Mutating a nanobody against a cyanobacterial inclusion body protein

The surface covered by the binder was a patch of β-strands bordered by loops, with aliphatic side chains interspersed among polar and charged ones. It belonged to an inclusion body protein from Oscillatoria sp. SIO1A7, possibly just one domain of it, and the binder was a 117-residue nanobody (VHH). All structures and binding effects described here were computed rather than measured, and may be mistaken.

Target sequence: MATQPIAPRTINVLTVIDAETLVKNYQNHNPKTTADKPAFVSEHPQTIHMIASTGDSIHGSDSSELRVAAYVDDIIRWRAVSISIDTSYTVELYKFTKIDDKPTVITKPREIPSSTGRYWQAVVIAGSGTETYDLSFKILDRSGTELVYLTWDPYITAIKLKNKENKKSPA

Starting nanobody: QVQLQESGGGLVQPGGSLRLSCAASGSISSIIRIGWYRQAPGKQRELVAAIYSTGIIRYADSVKGRFTISRDNAKNTVYLQMNSLKPEDTAVYYCTALREETLQFYWGQGTQVTVSS

This is the structural model for those sequences.
């Protein structure tokens, strides 16, 4: 019955990052990582765990390649946290860079300040398609010193509402 | 800030037509999506139609073929032509806009559409 979105809904994407492993492997990277020249974490994809709410994921949950079921007008929010248990490190997303030439699917992601933290937000403005972004983050120590700048390249996909005649995909 | 002013609502018989207008003012240069939501009594708001900066126009399934969204960029106005109206189209219709800079949806005050014999 109600196959249409009923109002702008929010898709929350939490990325859990193994900051300890990344600092160990990248703090002495040569040349030193900077905000403008982050290092790719492609050799350590298991350090990036992207998670969405139940029912919002269609592929790649708990991995660096999460795909969510996003429809036009949906709001996507990204935030990242360190997996470290002793709070020695914090992580902070600082840049989204579109890296393909495919048609625009989302608004340019922007950082949104809030009283409880920082997150990034975009709105889906296409009926279908996939974009690839570099999502860049930094890792800070307990004193707030920025230790490394890193990036990975997940997909961002909008899914068109399916035709009733084509009834083939459970979530 | 964006201000949205709706007009054109009213009472109409089943099968009739109405044309809603939404005039946008204020910080409008970064509006990347403008369109219409509606809310019937006791129901959640639902998308009716929208125009996006990507060139996409979207309609709710329940209005496809009966409603047409269009815009006049010179007047910063968006129109919703509603034909073949049915009692289930009765609702408050809200103009909505999305600004790229804020990524916030802005809502007008709404205009009542009533389809009744």
């Amino acid at each position: 019955m109600a196959t249409q979105p009923i109002a702008p809904r929010t898709i929350n994407v939490l990325t859990v990052i193994d900051a300890e492993t990344l600092v160990k492997n990248y703090q002495n990277h040569n040349p030193k990582t900077t905000a403008d020249k982050p290092a790719f974490v492609s050799e350590h994809p298991q350090t990036i765990h992207m998670i969405a709410s139940t029912g919002d994921s269609i592929h790649g949950s708990d991995s660096s390649e999460l795909r969510v079921a996003a429809y036009v007008d949906d709001i996507i929010r990204w935030r990242a946290v360190s997996i470290s248990i002793d709070t020695s490190y914090t992580v902070e997303l600082y840049k989204f860079t579109k890296i393909d030439d495919k048609p625009t699917v989302i608004t340019k992601p922007r950082e949104i300040p809030s009283s409880t933290g920082r997150y990034w937000q975009a709105v889906v403005i296409a009926g279908s398609g996939t974009e690839t972004y570099d999502l860049s983050f930094k890792i800070l120590d307990r004193s707030g010193t920025e230790l490394v700048y890193l990036t990975w390249d997940p997909y961002i996909t909008a899914i068109k509402l399916k035709n009733k005649e084509n009834k083939k995909s459970p979530a | 800030q964006v201000q949205l002013q709706e007009s054109g609502g009213g009472l109409v018989q089943p099968g009739g037509s109405l044309r809603l207008s939404c005039a946008a003012s204020g910080s409008i240069s970064s509006i990347i999506r403008i369109g219409w939501y509606r809310q019937a009594p006791g129901k959640q708001r639902e998308l009716v139609a929208a125009i996006y900066s990507t060139g996409i126009i979207r309609y709710a399934d329940s209005v496809k073929g009966r409603f047409t969204i269009s815009r006049d960029n010179a007047k910063n106005t968006v129109y919703l032509q509603m034909n073949s109206l049915k009692p289930e189209d009765t609702a408050v219709y809200y103009c909505t806009a999305l600004r790229e800079e804020t990524l916030q949806f802005y809502w007008g005050q709404g205009t009542q559409v009533t389809v009744s014999s």

Residues are numbered sequentially along each chain, without an antibody numbering scheme. In each round, a script mutated the best nanobody so far, called the current lead, and the variant was compared with it.

Round 1. R58F replaced an arginine in CDR2. The starting nanobody could not be placed reliably on the target, so R58 had no assignable contacts. Predicted binding improved, and the variant became the current lead. F58 lay against target V72, suggesting that an uncharged side chain suited this hydrophobic spot better than arginine did.

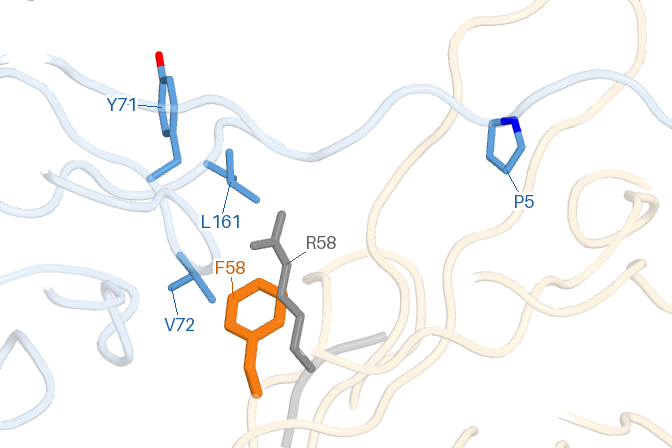
R58F near target Y71, V72 and L161, with the old side chain gray, the new one orange and target residues blue. Dashes in these pictures mark polar contacts in a single prediction; the text follows the consensus of the predictions, so the two can differ.

Round 2. I34N changed a CDR1 residue that made no consistent contact with the target. The bottom line was essentially unaffected binding in the model, and the current lead stayed. N34 also remained clear of the target, which probably explained the tolerance.

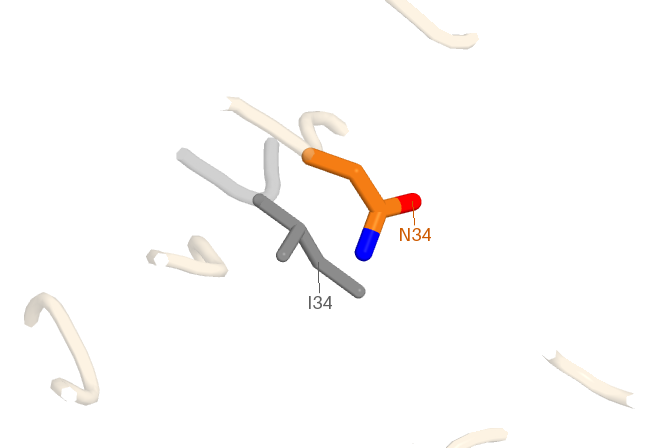
I34N, with no target residue near enough to draw.

Round 3. R33N removed a CDR1 arginine that formed a salt bridge with target D73. The computed verdict was strongly destabilizing for binding, and the mutation was discarded. The variant had no dependable binding pose. Losing the charge pair may have mattered in this background, although asparagine itself may have fitted poorly.

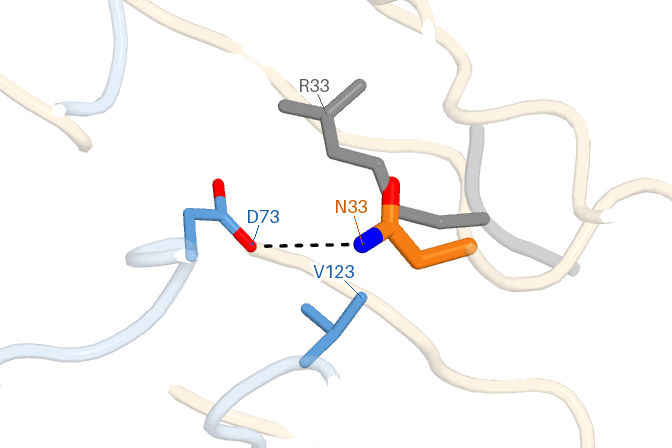
R33N beside target D73 and V123.

Round 4. R33G, T54N, I56N and F58N were made together. R33 had paired with target D73, the CDR2 residues T54 and I56 had grazed target I125, and F58 had rested on target V72. Predicted binding of the target improved, and all four mutations entered the current lead.

G33 made no lasting contact, so the salt bridge was dispensable in this combination, and N54 only brushed target T104 and I125. N56 hydrogen-bonded to the backbone of target I125, while N58 bonded to that of I125 and G127 and still covered V72. In CDR3, L103 and F105 gained packing on target V123, and framework K64 came near the like-charged target K160. Amides pairing with exposed loop backbone plausibly helped, but no single mutation could be credited.

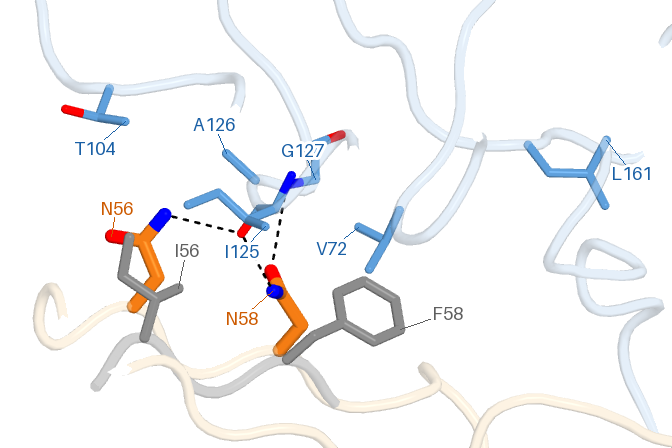
F58N and I56N near target V72, I125, A126 and G127.

Round 5. Y52T, N56F, E100D and F105L altered CDR2 and CDR3. Y52 had hydrogen-bonded to target D73 and packed against I125, N56 had bonded to the target I125 backbone, and E100 had formed a salt bridge with target R110. F105 had covered target P8, D73, I75 and V123. When binding was modelled, the set hurt it severely and was dropped. No reliable pose emerged. Three side chains had shrunk and one had lost its amide, so several contacts may have failed together.

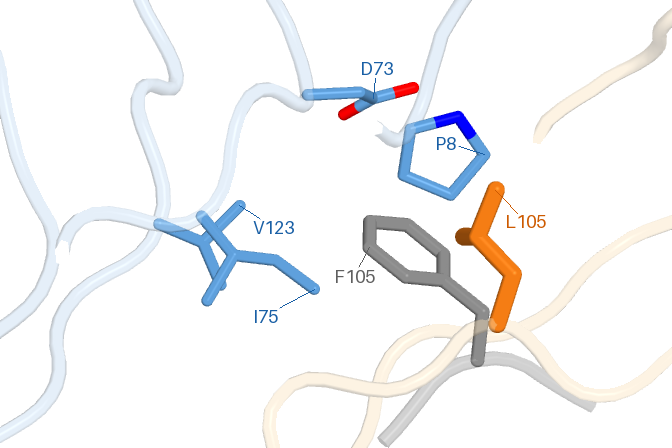
F105L near target P8, D73, I75 and V123, with the variant overlaid on the earlier pose.

Round 6. L103V shortened a CDR3 residue that lay across target Q121, A122 and V123 and made a backbone hydrogen bond to Q121. The variant was predicted to be an impaired binder and was set aside. V103 touched target I75, Q121 and V123 but lost A122 and the hydrogen bond, while Y52 gained contact with target V72. Leucine's longer reach probably seated the loop better against this strand.

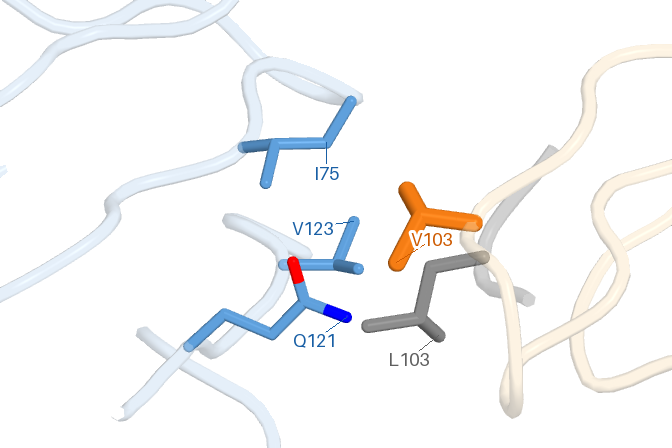
L103V beside target I75, Q121 and V123, with the earlier binder overlaid on the new pose.

Round 7. I28T changed a CDR1 residue with no regular partner on the target. Predicted binding held steady, and the current lead was retained. T28 found no partner either, so the added hydroxyl apparently offered the interface nothing.

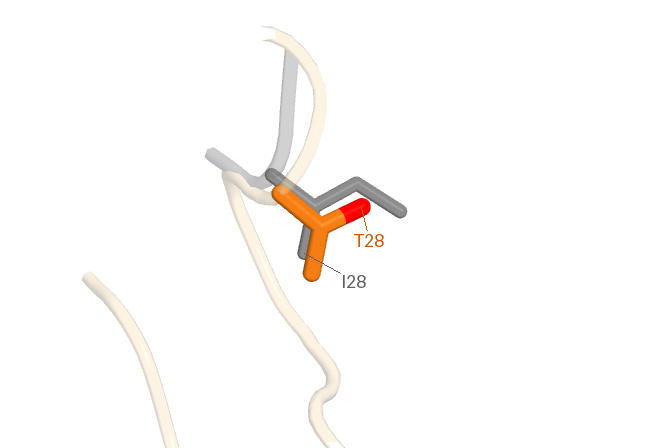
I28T, with no target residue in drawing range.

Round 8. N54L and E100Y replaced an asparagine at the fringe of target T104 and I125 and the glutamate paired with target R110. The bottom line was much poorer predicted binding, and neither was kept. The model could not settle on a pose. Tyrosine could not supply the charge that complemented R110, a likely cost, although N54L may also have contributed.

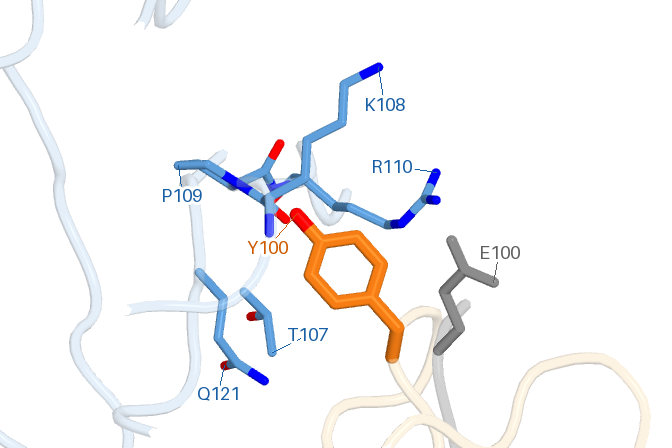
E100Y near target K108, R110 and Q121, with the variant overlaid on the earlier pose.

Round 9. Y52R was combined with E100S, E101L and T102H in CDR3. Y52 had engaged target D73 and I125, and E100 had paired with target R110. E101 had lightly touched target R110 and I112, and T102 had made a backbone hydrogen bond to target Q121. The computed verdict was heavily destabilizing for binding, leaving the current lead in place. No trustworthy pose was found. Removing two acids near R110 and an aromatic ring beside I125 could each have been costly.

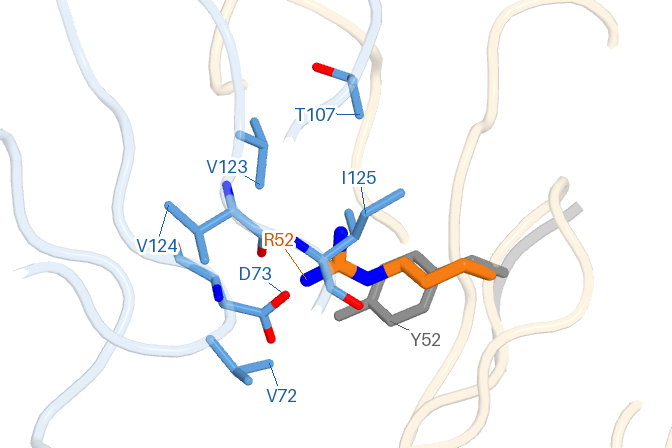
Y52R near target V72, D73 and I125, with the variant overlaid on the earlier pose.

Round 10. I32Q and F105K replaced two hydrophobic residues. I32, in CDR1, had leaned on target T107, and F105 had covered target P8, D73, I75 and V123. Predicted binding of the target deteriorated sharply, and the pair was rejected. The variant lacked a convincing pose. Lysine was presumably ill suited to a mostly nonpolar patch despite the nearby aspartate, but its effect could not be separated from that of I32Q.

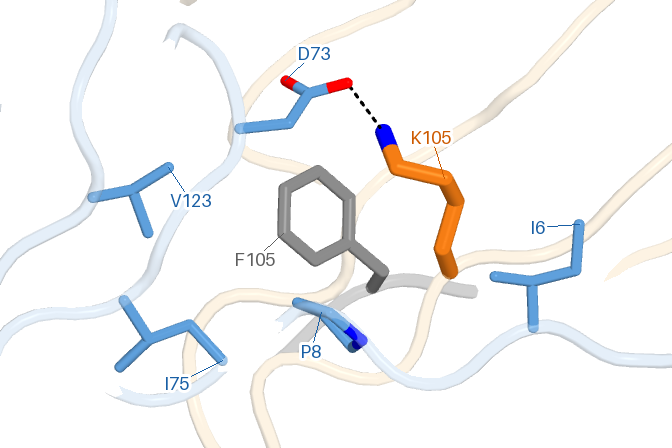
F105K near target P8, D73, I75 and V123.

Round 11. I34N was paired with N58F. I34 had stayed clear of the target, whereas N58 had contacted target V72 and bonded to the backbone of I125 and G127. When binding was modelled, the pair helped it, and both mutations joined the current lead. N34 still had no partner. F58 gave up the hydrogen bonds but packed against target V72, which Y52 now also touched. Since I34N had been neutral in an earlier background, aromatic packing was the likelier source of the gain, though N58F was not tried alone.

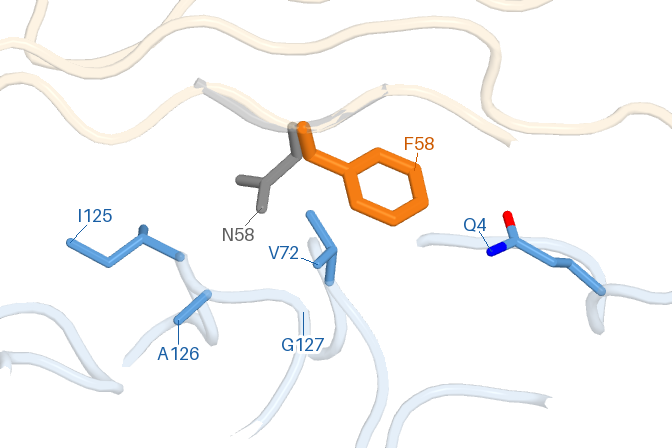
N58F beside target V72, I125, A126 and G127.

Round 12. Y52G, N54L, F58Y and L103I were introduced together. Y52 had contacted target V72, D73 and I125, N54 had skimmed target T104 and I125, and F58 had covered target V72. L103 had spanned target R110 and Q121 through V123, with its backbone bond to Q121. The variant was predicted to be a badly impaired binder and was abandoned. Its pose was uncertain. Deleting the Y52 side chain was the most drastic change, but isoleucine, β-branched like valine, may also have fitted poorly at binder position 103.

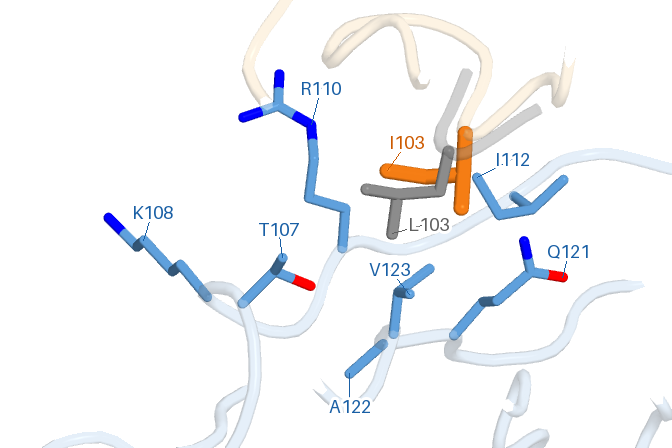
L103I near target R110, Q121, A122 and V123, with the variant overlaid on the earlier pose.

Round 13. Q104R changed a CDR3 residue that lay between L103 and F105 but did not consistently touch the target. Predicted binding held level with the current lead, which was kept. R104 made no stable contact either, consistent with a side chain directed away from the interface.

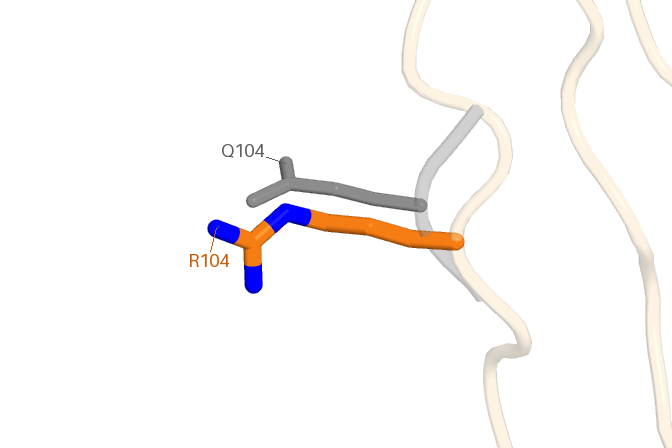
Q104R, with no target residue close enough to show.

Round 14. Y52N and F58I in CDR2 accompanied L98V and T102S in CDR3. Both aromatics had packed against target V72, with Y52 also engaging D73 and I125. L98 had rested on target V123, and T102 had grazed target I112 and Q121. The bottom line was far poorer computed binding, so none was carried forward. No credible pose remained. Every replacement was smaller, which probably left too little surface to cover the target's hydrophobic residues.

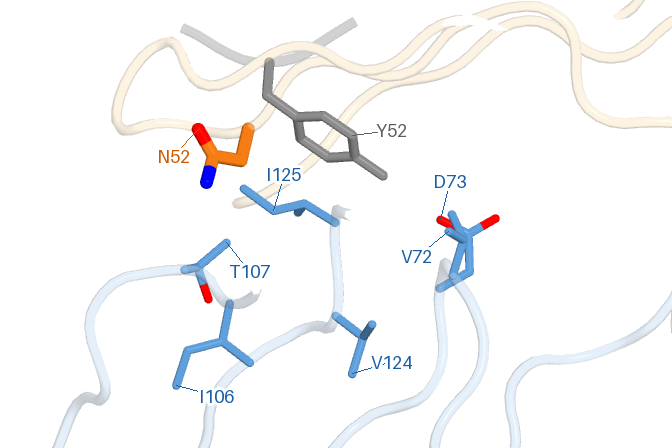
Y52N near target V72, D73 and I125.

Round 15. I28T was tried in the updated lead, where I28 still had no regular target contact. The predicted verdict was neutral for binding, and the mutation was not adopted. T28 remained away from the interface. Binder K64 no longer approached target K160, but relief of this possible repulsion brought no evident benefit.

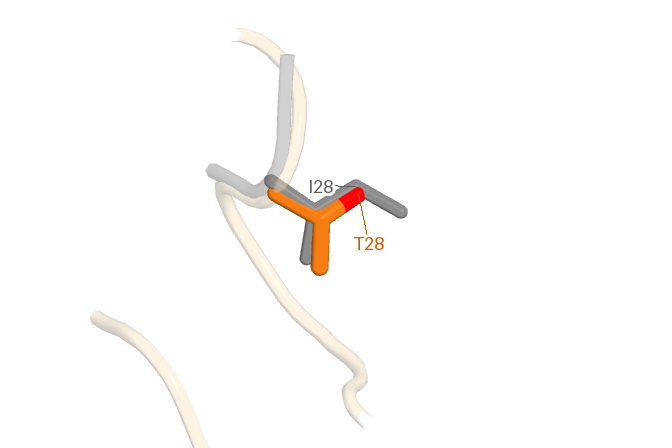
I28T, with no target residue nearby to draw.

Round 16. N54R, T102Y, L103K and F105Y changed two peripheral and two central residues. N54 had brushed target T104 and I125, and T102 had brushed target I112 and Q121. L103 had spanned target R110 and Q121 through V123, while F105 had covered target P8, D73, I75 and V123. Modelled binding of the target deteriorated greatly, and the current lead stood.

The pose shifted. R54 grazed target K108, Y102 had no firm contact, and K103 lay against target R77. Y105 kept target P8, D73 and I75 and bonded to the D73 backbone, but left V123. Elsewhere, L47 met target D73, E100 made a backbone bond to target Q121, and N56 traded its bond to target I125 for packing. I32 lost target T107, and Y37 lost target A7. Uncovering V123 and bringing positive charges together probably outweighed the new contacts.

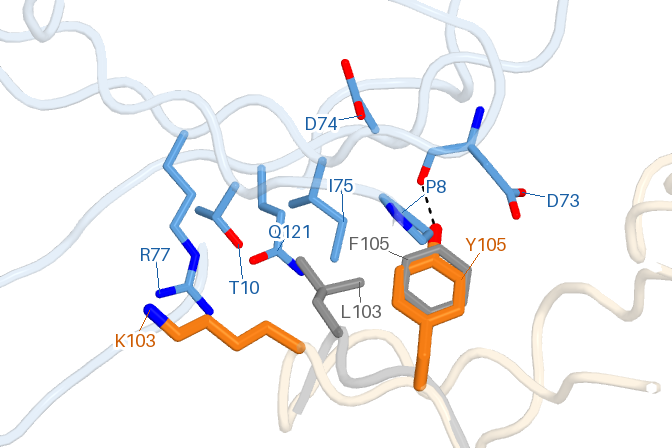
F105Y and L103K near target P8, D73, I75, R77 and Q121, with the earlier binder overlaid on the new pose.

Round 17. R99I replaced a CDR3 arginine with no persistent target contact. When binding was modelled, the mutation neither helped nor hurt, and it was not retained. I99 likewise found no partner, which probably explained the indifference. Framework Y37 lost its contact with target A7 at no apparent cost.

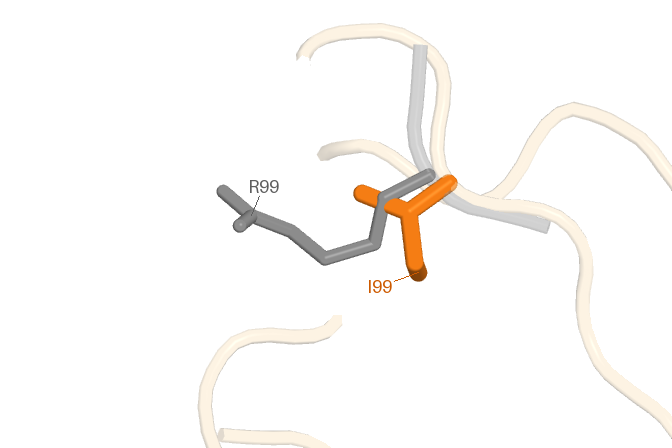
R99I, with no target residue within drawing distance.

The best design overall came from round 11 and carried R33G, I34N, T54N, I56N and R58F. It was predicted to bind far better than the starting nanobody, although its modelled interface was only moderately confident.

Final nanobody: QVQLQESGGGLVQPGGSLRLSCAASGSISSIIGNGWYRQAPGKQRELVAAIYSNGNIFYADSVKGRFTISRDNAKNTVYLQMNSLKPEDTAVYYCTALREETLQFYWGQGTQVTVSS

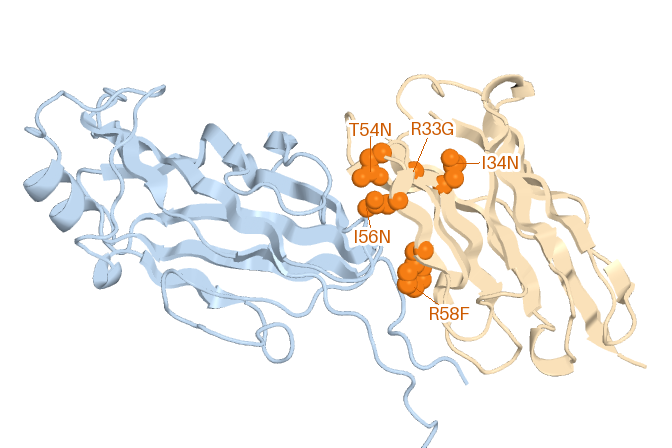
The final complex, with the target pale blue, the binder pale orange and side chains differing from the start as orange spheres.

The predictions favored hydrophobic coverage edged with polar contacts. Target V72 was covered by binder F58, Y52 and L47, with Y52 also reaching I125. Target V123 was covered by binder L98, L103 and F105, with F105 extending to P8 and I75. Around these patches, binder Y37 and Y52 hydrogen-bonded to target D73, and binder N56 bonded to the backbone of target T104 and I125. The binder's acids E100 and D61 paired with target R110 and K160, respectively. Binder I32, Q44 and W107 added packing on target T107, I6 and P8, in that order.

On this evidence, the predictions favored aromatics at binder positions 52, 58 and 105, leucine at 103, an amide at 56 and glutamate at 100. Of these, only positions 58 and 103 were mutated alone, so the other preferences were less certain. Positions 28, 34, 99 and 104 tolerated the substitutions tried. The changes to avoid were smaller or charged side chains over the hydrophobic patches, loss of the acid facing target R110, and asparagine at binder position 33, where glycine was accepted alongside other mutations.